The target is PagP, a lipid A acyltransferase from Laribacter hongkongensis. The site is a largely hydrophobic stretch of strands and adjoining loops, with charged residues at either end.

Target sequence: GDTVPAVPETPAAPAAPAVQETPASSAAPGFWQRSWDNVETTWRSDRYELYLPAITWHNRAFYDRDKIDEYNEHPWGLGLGRYRYDSDGNWHALYAMFFLDSHDKVEPFAGYAWQKIWRPADDVRLGAGFTVGVTARSDYSYIPFPAILPLVSVEYRRLALQATYIPGGHNNGNVLFGWLRWQL

The starting design is a helical minibinder of 85 residues: MLEMLEQRFAQVAAEYAGYLMDIKKYAELVEQAEKNGADEAILQYYKDNLKYAREMFYETAYQLFTLMPLINEQEEKEEAEAANN

Predicted structure:
């Protein structure tokens, strides 16, 4: 016999689950939220570095010679900071430091710092950025005031030489200030 | 060897900080003694201690600066030895 196989009935396609994915959008954090997150993340870092003031250089173009002779261009000081390298490889720090001026008065500075970091070799880093902080001077009865200062650094493994330039006027400011940083 | 160098660094750093605090202390005492017209023997005692603290601060600073490249060099050597086995 010629038995014709039954034609298989095409089953009704099950209704595909409607995958209506509207991607959940989350608002990007604003500038102040990102800034605060960066500070908080740096504050929670378990990495510490020591700041050792090494040299000041007063720009001779703005100073009388007798004023230059009064200044100690090897400041006495100490600082400590927490630091991290973010996912882009850039450096962040929260720090406090002080130095004693040529009259042994305390000159404090504390703040937040950021540097873009270039890595020309595995152990070598170059940095440029800025710090935002608060300082107080004995000349002004230690009334705190804010400052924004540029930063540059040359770094090898745990050691960094970092510097800023402090602008000013005649016989005041216009100082290149340099320190060593040592990662603990 | 790296651990020993790090321990020495910590010891010297503590001494550095202590002498720095001594400089601050005796500079204030000298200033106050001069302002108040203190006895000459007391003023000289404070000045001698200030001079000593400055000298010891320089000594400890030099030791820290000497230890930094030694620690970096030793760390690099130990990393290279670990990478080779």
């Amino acid at each position: 016999g010629d038995t014709v196989p039954a034609v298989p009935e095409t089953p009704a396609a099950p209704a595909a689950p409607a995958v209506q994915e509207t991607p959940a959008s989350s608002a990007a954090p604003g500038f102040w939220q990102r800034s605060w997150d960066n500070v908080e993340t740096t504050w929670r870092s378990d990495r510490y570095e020591l700041y050792l003031p090494a040299i000041t250089w007063h720009n001779r173009a703005f100073y009388d010679r007798d004023k230059i002779d009064e200044y100690n261009e090897h400041p006495w000081g100490l600082g400590l900071g927490r630091y991290r390298y973010d996912s882009d490889g850039n450096w962040h720090a929260l720090y406090a430091m002080f130095f004693l001026d040529s009259h042994d008065k305390v000159e404090p500075f504390a703040g937040y710092a950021w540097q873009k970091i270039w890595r020309p070799a595995d152990d070598v880093r170059l940095g440029a950025g800025f710090t935002v902080g608060v300082t107080a001077r004995s000349d002004y009865s230690y009334i705190p005031f804010p400052a924004i200062l540029p930063l540059v650094s040359v770094e090898y493994r745990r050691l960094a030489l970092q510097a800023t330039y402090i602008p000013g006027g005649h016989n005041n400011g216009n100082v290149l200030f340099g320190w060593l940083r040592w990662q603990l | 060897m790296l651990e020993m160098l790090e321990q020495r660094f910590a010891q010297v750093a503590a001494e550095y900080a202590g002498y720095l605090m001594d400089i601050k202390k005796y500079a204030e005492l000298v200033e106050q003694a001069e302002k108040n017209g203190a006895d000459e023997a007391i003023l000289q005692y404070y000045k001698d201690n200030l001079k000593y603290a400055r000298e010891m601060f320089y000594e400890t600073a030099y030791q820290l600066f000497t230890l930094m490249p030694l620690i970096n060099e030793q760390e690099e050597k130990e990393e290279a030895e670990a990478a080779n086995n």

Every structure and binding outcome here is computed rather than measured. Each design modifies the working design, the best so far, and its substitutions carry forward only where stated.

## Design 1

Binder Y16 touches target L52 and L78 and hydrogen-bonds to the G77 backbone; binder N72 bonds to the target backbone at Y156 and R158. Is Y16N/N72Y an improvement or a regression?

Prediction: A large regression. The binder cannot be placed reliably, so no contacts explain the result.

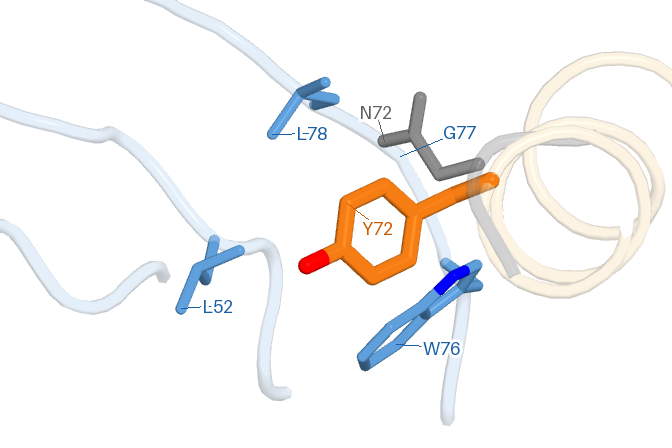
N72Y, with the old binder overlaid on the new pose near target L52, W76, G77 and L78 (old side chain gray, new orange, target blue). In every panel, a dashed line is a polar contact in that particular model; the discussion ignores those that don't recur across predictions.

## Design 2

In the first helix, L20 lies against target W76, G77, L78, F98 and L100, and M21 against F98. Might L20W/M21E bind more poorly?

Prediction: Yes, poorer binding is expected. W20 trades target W76 and L100 for F99 and V106, while E21 makes no lasting contact. Either bulk or charge may disturb this hydrophobic patch.

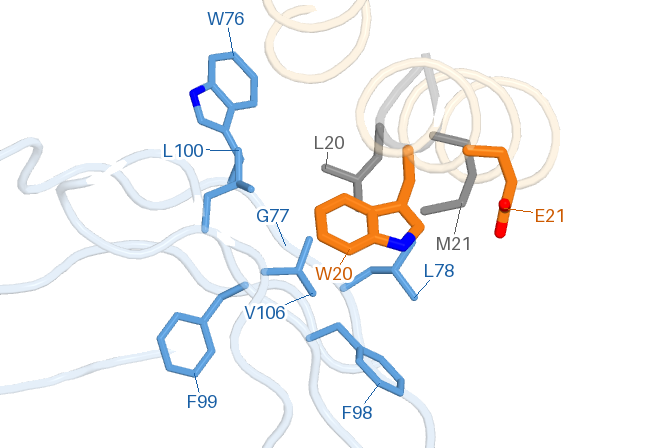
L20W/M21E beside target W76, F98, L100 and V106.

## Design 3

In the second helix, R54 and Y58 touch target W76, R54 also pairs with target D104, and Q74 has no stable partner. How does R54K/Y58M/Q74E compare with the working design?

Prediction: It binds more weakly. K54 and M58 keep those contacts and E74 stays free, leaving the cause unclear.

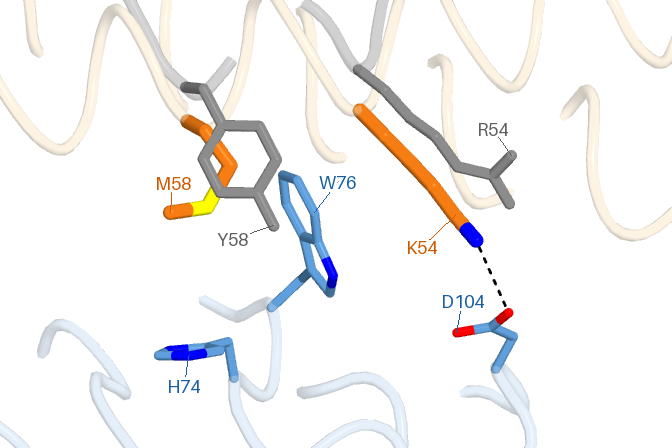
R54K/Y58M with target H74, W76 and D104.

## Design 4

Binder L20 occupies the hydrophobic patch, and E31 forms a salt bridge with target K105. True or false: L20S/E31W would favor binding?

Prediction: False; it would disfavor binding. S20 hydrogen-bonds to target W76 but leaves the remaining patch, and W31 only grazes target D104. Lost packing and lost charge pairing could both contribute.

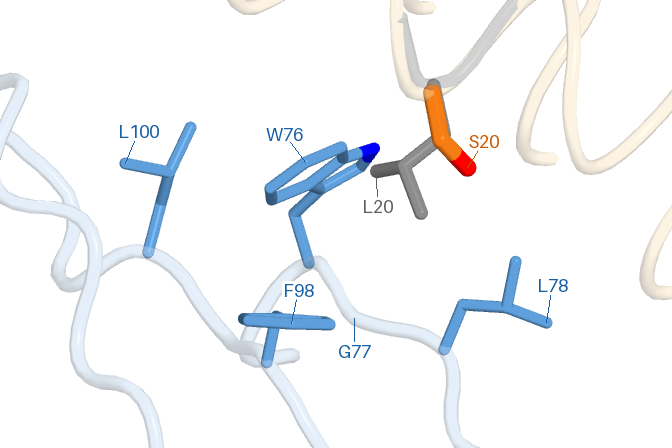
L20S facing target W76, L78, F98 and L100.

## Design 5

Binder R54 pairs with target D104, while N72 bonds to the target backbone and touches R157 and W182. Does R54Y/N72A strengthen, weaken or preserve binding?

Prediction: Weakens it greatly, by this estimate. Y54 touches target L100 and hydrogen-bonds to D104, while A72 scarcely reaches target R157. Losing a salt bridge and backbone bonds together probably loosens both ends.

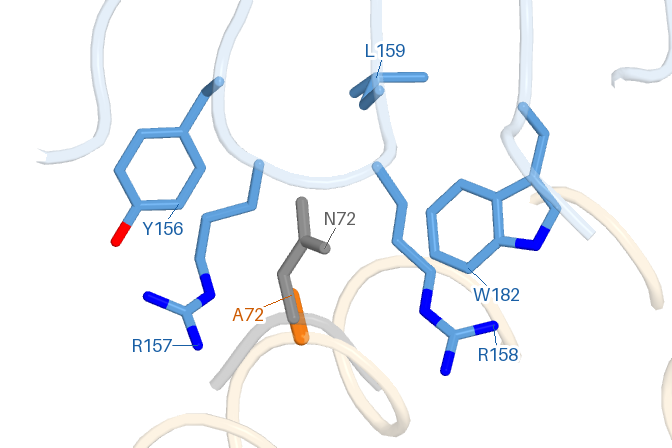
N72A near target Y156, R157, R158 and W182.

## Design 6

Binder K24 touches target V106, R54 meets target W76 and D104, and A61 has no lasting contact. Would K24V/R54K/A61F make binding worse or better?

Prediction: Better, and all three carry forward. V24 and K54 keep the same partners, while F61 reaches target A54, H74 and L180. The ring plausibly fills unused space, though this design does not isolate its effect.

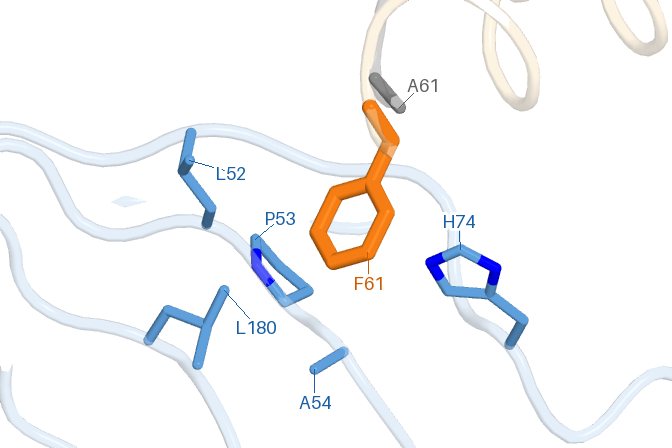
A61F against target A54, H74 and L180.

## Design 7

Binder E6 pairs with target R158, Y62 lacks a stable partner, and E76 bonds to target Y156 near the like-charged D123. Is E6D/Y62N/E76Q an improvement or a regression?

Prediction: Neither; it performs on par. D6 keeps the salt bridge, and Q76 hydrogen-bonds to target D123 and Y156. Removing the apparent repulsion brings no net gain in this combination.

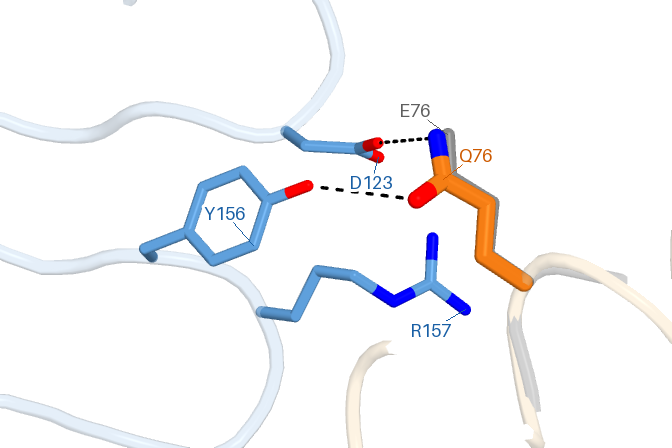
E76Q with target D123, Y156 and R157.

## Design 8

Binder I23 rests on target W76 and L100; E31 and E79 pair with target K105 and R157, respectively. Might I23K/E31Q/E79D bind more poorly?

Prediction: Yes, it should. K23 turns to a salt bridge with target D104, Q31 hydrogen-bonds to target K105, and D79 keeps its pairing. The new bridge may not repay the lost hydrophobic contact.

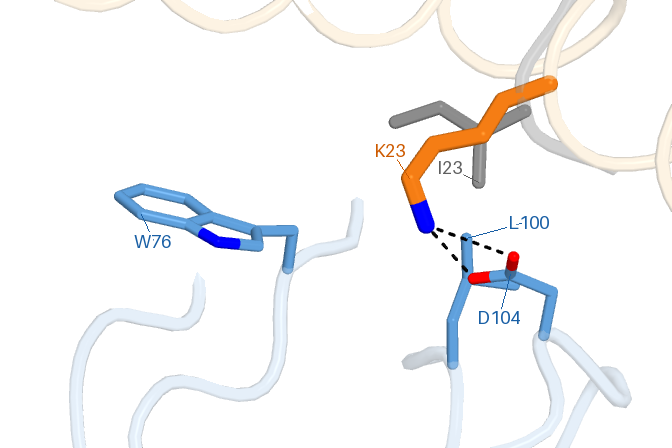
I23K beside target W76, L100 and D104.

## Design 9

Binder N72 hydrogen-bonds to the target backbone at Y156 and R158. How does N72Y alone compare with the working design?

Prediction: It binds far more weakly. No dependable pose emerges. Tyrosine presumably cannot reproduce the small amide's backbone bonds or find compensating contacts.

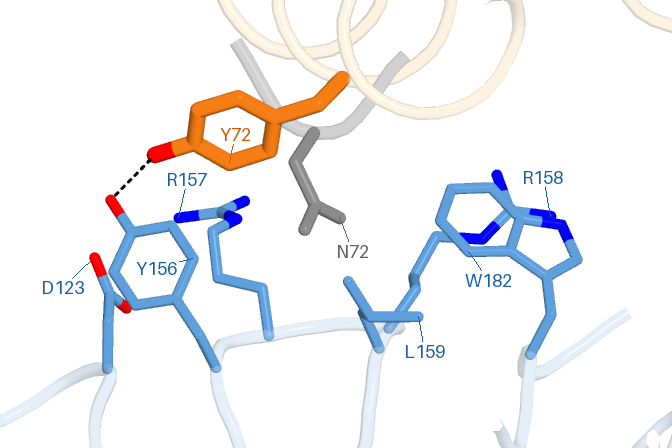
N72Y with target Y156, R157, R158 and W182.

## Design 10

Binder L20 covers the patch around target F98, Y58 contacts target N72, H74 and W76, and the binder's own N72 holds the target backbone. True or false: L20F/Y58N/N72W would favor binding?

Prediction: False; binding would be about the same. F20 covers the patch, N58 bonds to target H74, and W72 lies against target Y156 and L159. New packing may offset the lost backbone bonds, so bulk alone seems not to explain N72Y.

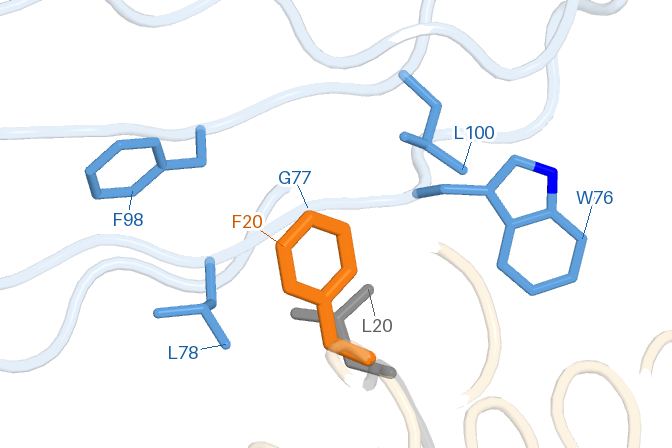
L20F among target W76, L78, F98 and L100.

## Design 11

Binder F57 leans on target W76. Does F57T strengthen, weaken or preserve binding?

Prediction: Strengthens it slightly, by this estimate, and T57 is kept. It still touches target W76, which binder F61 now reaches too. A smaller neighbor may let that tryptophan settle differently.

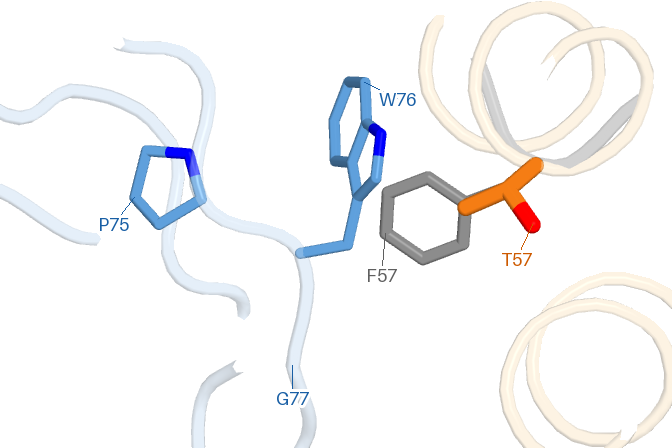
F57T beside target P75, W76 and G77.

## Design 12

Binder Y58 touches target W76, while P69 has no regular partner. Would Y58Q/P69I make binding worse or better?

Prediction: Slightly better, and both join the working design. Q58 retains target W76, and I69 just brushes target L159. Replacing proline may steady the second helix, but the two effects are not separated.

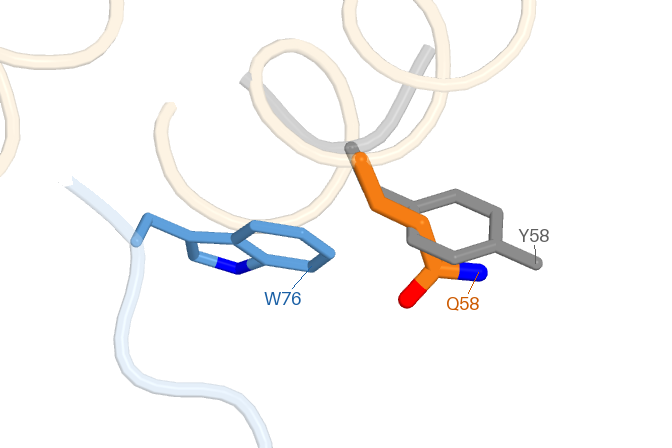
Y58Q next to target W76.

## Design 13

Binder T57 sits against target W76. Is T57N an improvement or a regression?

Prediction: Neither, so T57 stays. N57 makes the same contact, suggesting that either small polar side chain suffices.

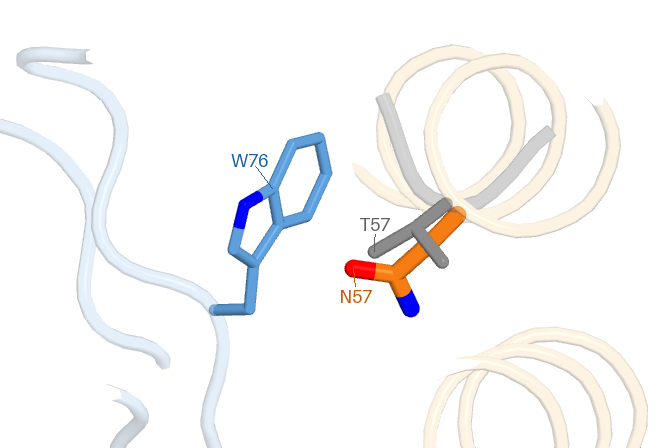
T57N next to target W76.

## Design 14

Binder Y16 touches target L52 and bonds to the G77 backbone; N72 bonds to target Y156 and R158. Might Y16R/N72Q bind more poorly?

Prediction: No; binding should be similar. R16 keeps both interactions, and Q72 bonds to the target backbone at R158 and L159. Both replacements can donate hydrogen bonds, which probably preserves these roles.

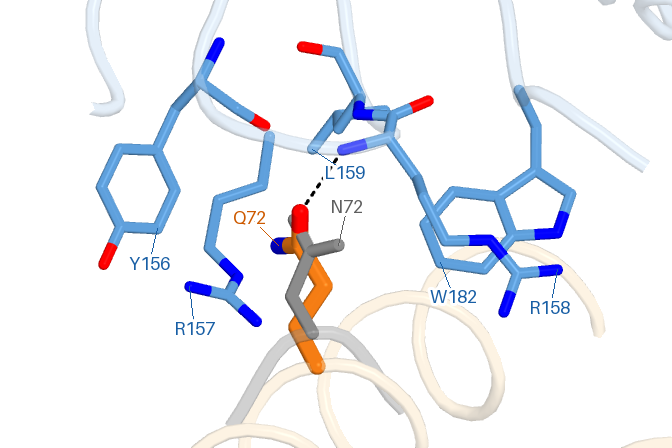
N72Q near target R158, L159 and W182.

## Design 15

Binder T57 touches target W76, and F61 nestles among target L52, A54, W76 and L180. How does T57F/F61G compare with the working design?

Prediction: It binds more weakly. F57 meets target W76 and G77, but G61 holds nothing. The vacated space is a likely cause, though restoring F57 may also cost a little.

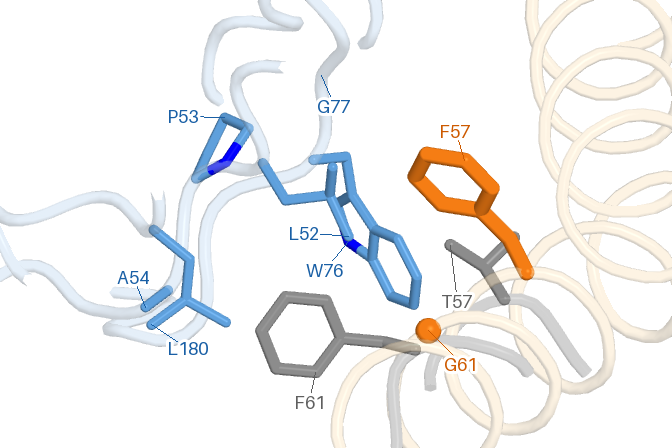
T57F/F61G with target L52, A54, W76 and L180.

## Design 16

Binder F61 fills the space by target A54, and F65 touches target L159 and L180. True or false: F61W/F65I would favor binding?

Prediction: False; binding would hardly change. W61 keeps most of the packing and bonds to the backbone of target P53, while I65 retains target L180. Another large aromatic apparently serves at 61.

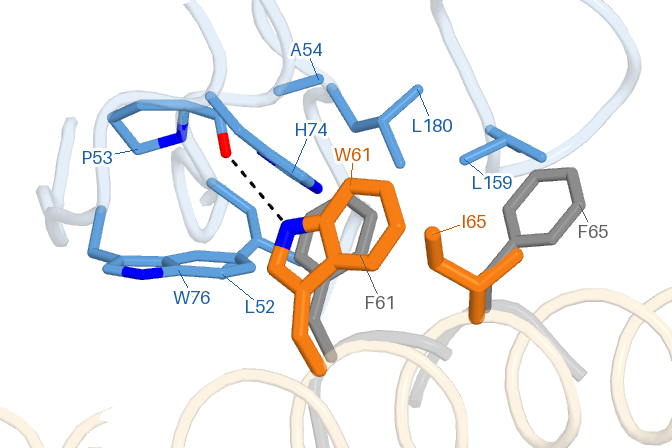
F61W/F65I against target P53, A54, W76 and L180.

## Design 17

Binder F9 touches target L50 and W182, L20 covers the hydrophobic patch, and I23 meets target L100 and D104. Does F9N/L20H/I23V strengthen, weaken or preserve binding?

Prediction: Weakens it, by this estimate. N9 only skims target W182 and V23 keeps just target L100, although H20 retains the patch and bonds to the target's W76 backbone. Reduced hydrophobic coverage may outweigh that bond.

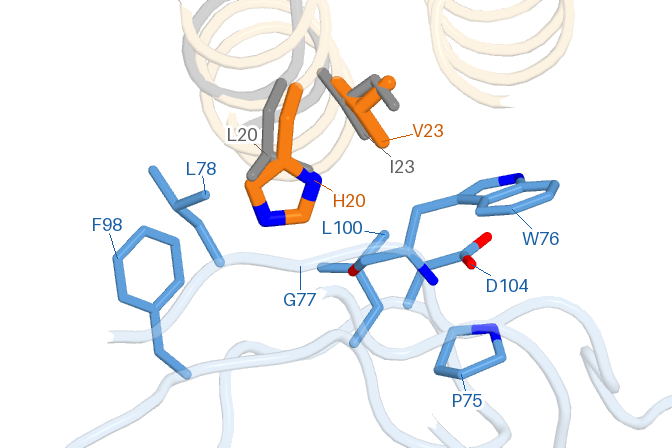
L20H/I23V near target W76, F98, L100 and D104.

## Design 18

Binder F61 contacts target L52, A54, W76 and L180. Would F61V alone make binding worse or better?

Prediction: Worse. V61 reaches only target W76. Valine is hydrophobic but seemingly too short to span this space.

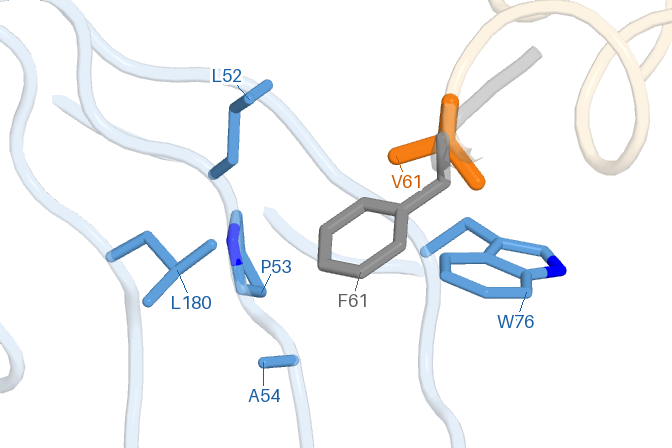
F61V with target L52, A54, W76 and L180.

## What the target wants

The best overall is design 12, carrying K24V/R54K/F57T/Y58Q/A61F/P69I. It has a confidently modelled interface and is predicted to bind far better than the start.

Final sequence: MLEMLEQRFAQVAAEYAGYLMDIVKYAELVEQAEKNGADEAILQYYKDNLKYAKEMTQETFYQLFTLMILINEQEEKEEAEAANN

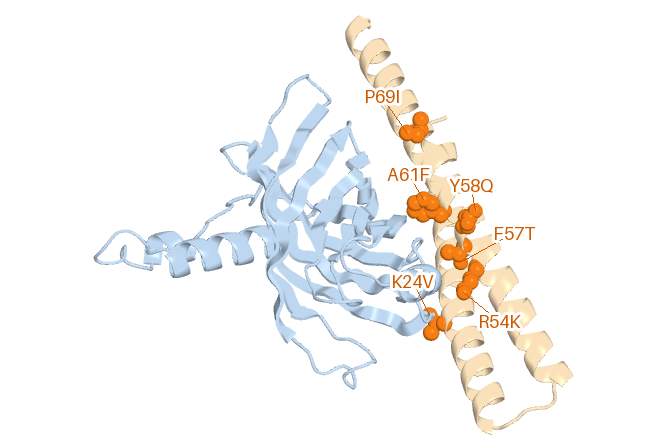
The final complex, with the target pale blue, the binder pale orange and side chains that differ from the start as orange spheres.

The predictions favor a hydrophobic center: a large aromatic at binder position 61, and leucine or phenylalanine at 20 against the patch around target F98. Binder F9, I23, F65 and M68 extend this surface. Beside target W76, modest polar residues suit binder positions 57 and 58.

They also favor hydrogen-bond donors that reach the target backbone, with tyrosine or arginine at 16 and asparagine or glutamine at 72, although tryptophan at 72 is tolerated in one combination. At the edges, complementary charges meet target D104, K105, R157 and R158.

The clearest things to avoid are tyrosine at 72 and small residues at 61. Serine, histidine or tryptophan at 20, lysine at 23, asparagine at 9 and alanine at 72 also accompany weaker predicted binding, though each appears only alongside other substitutions.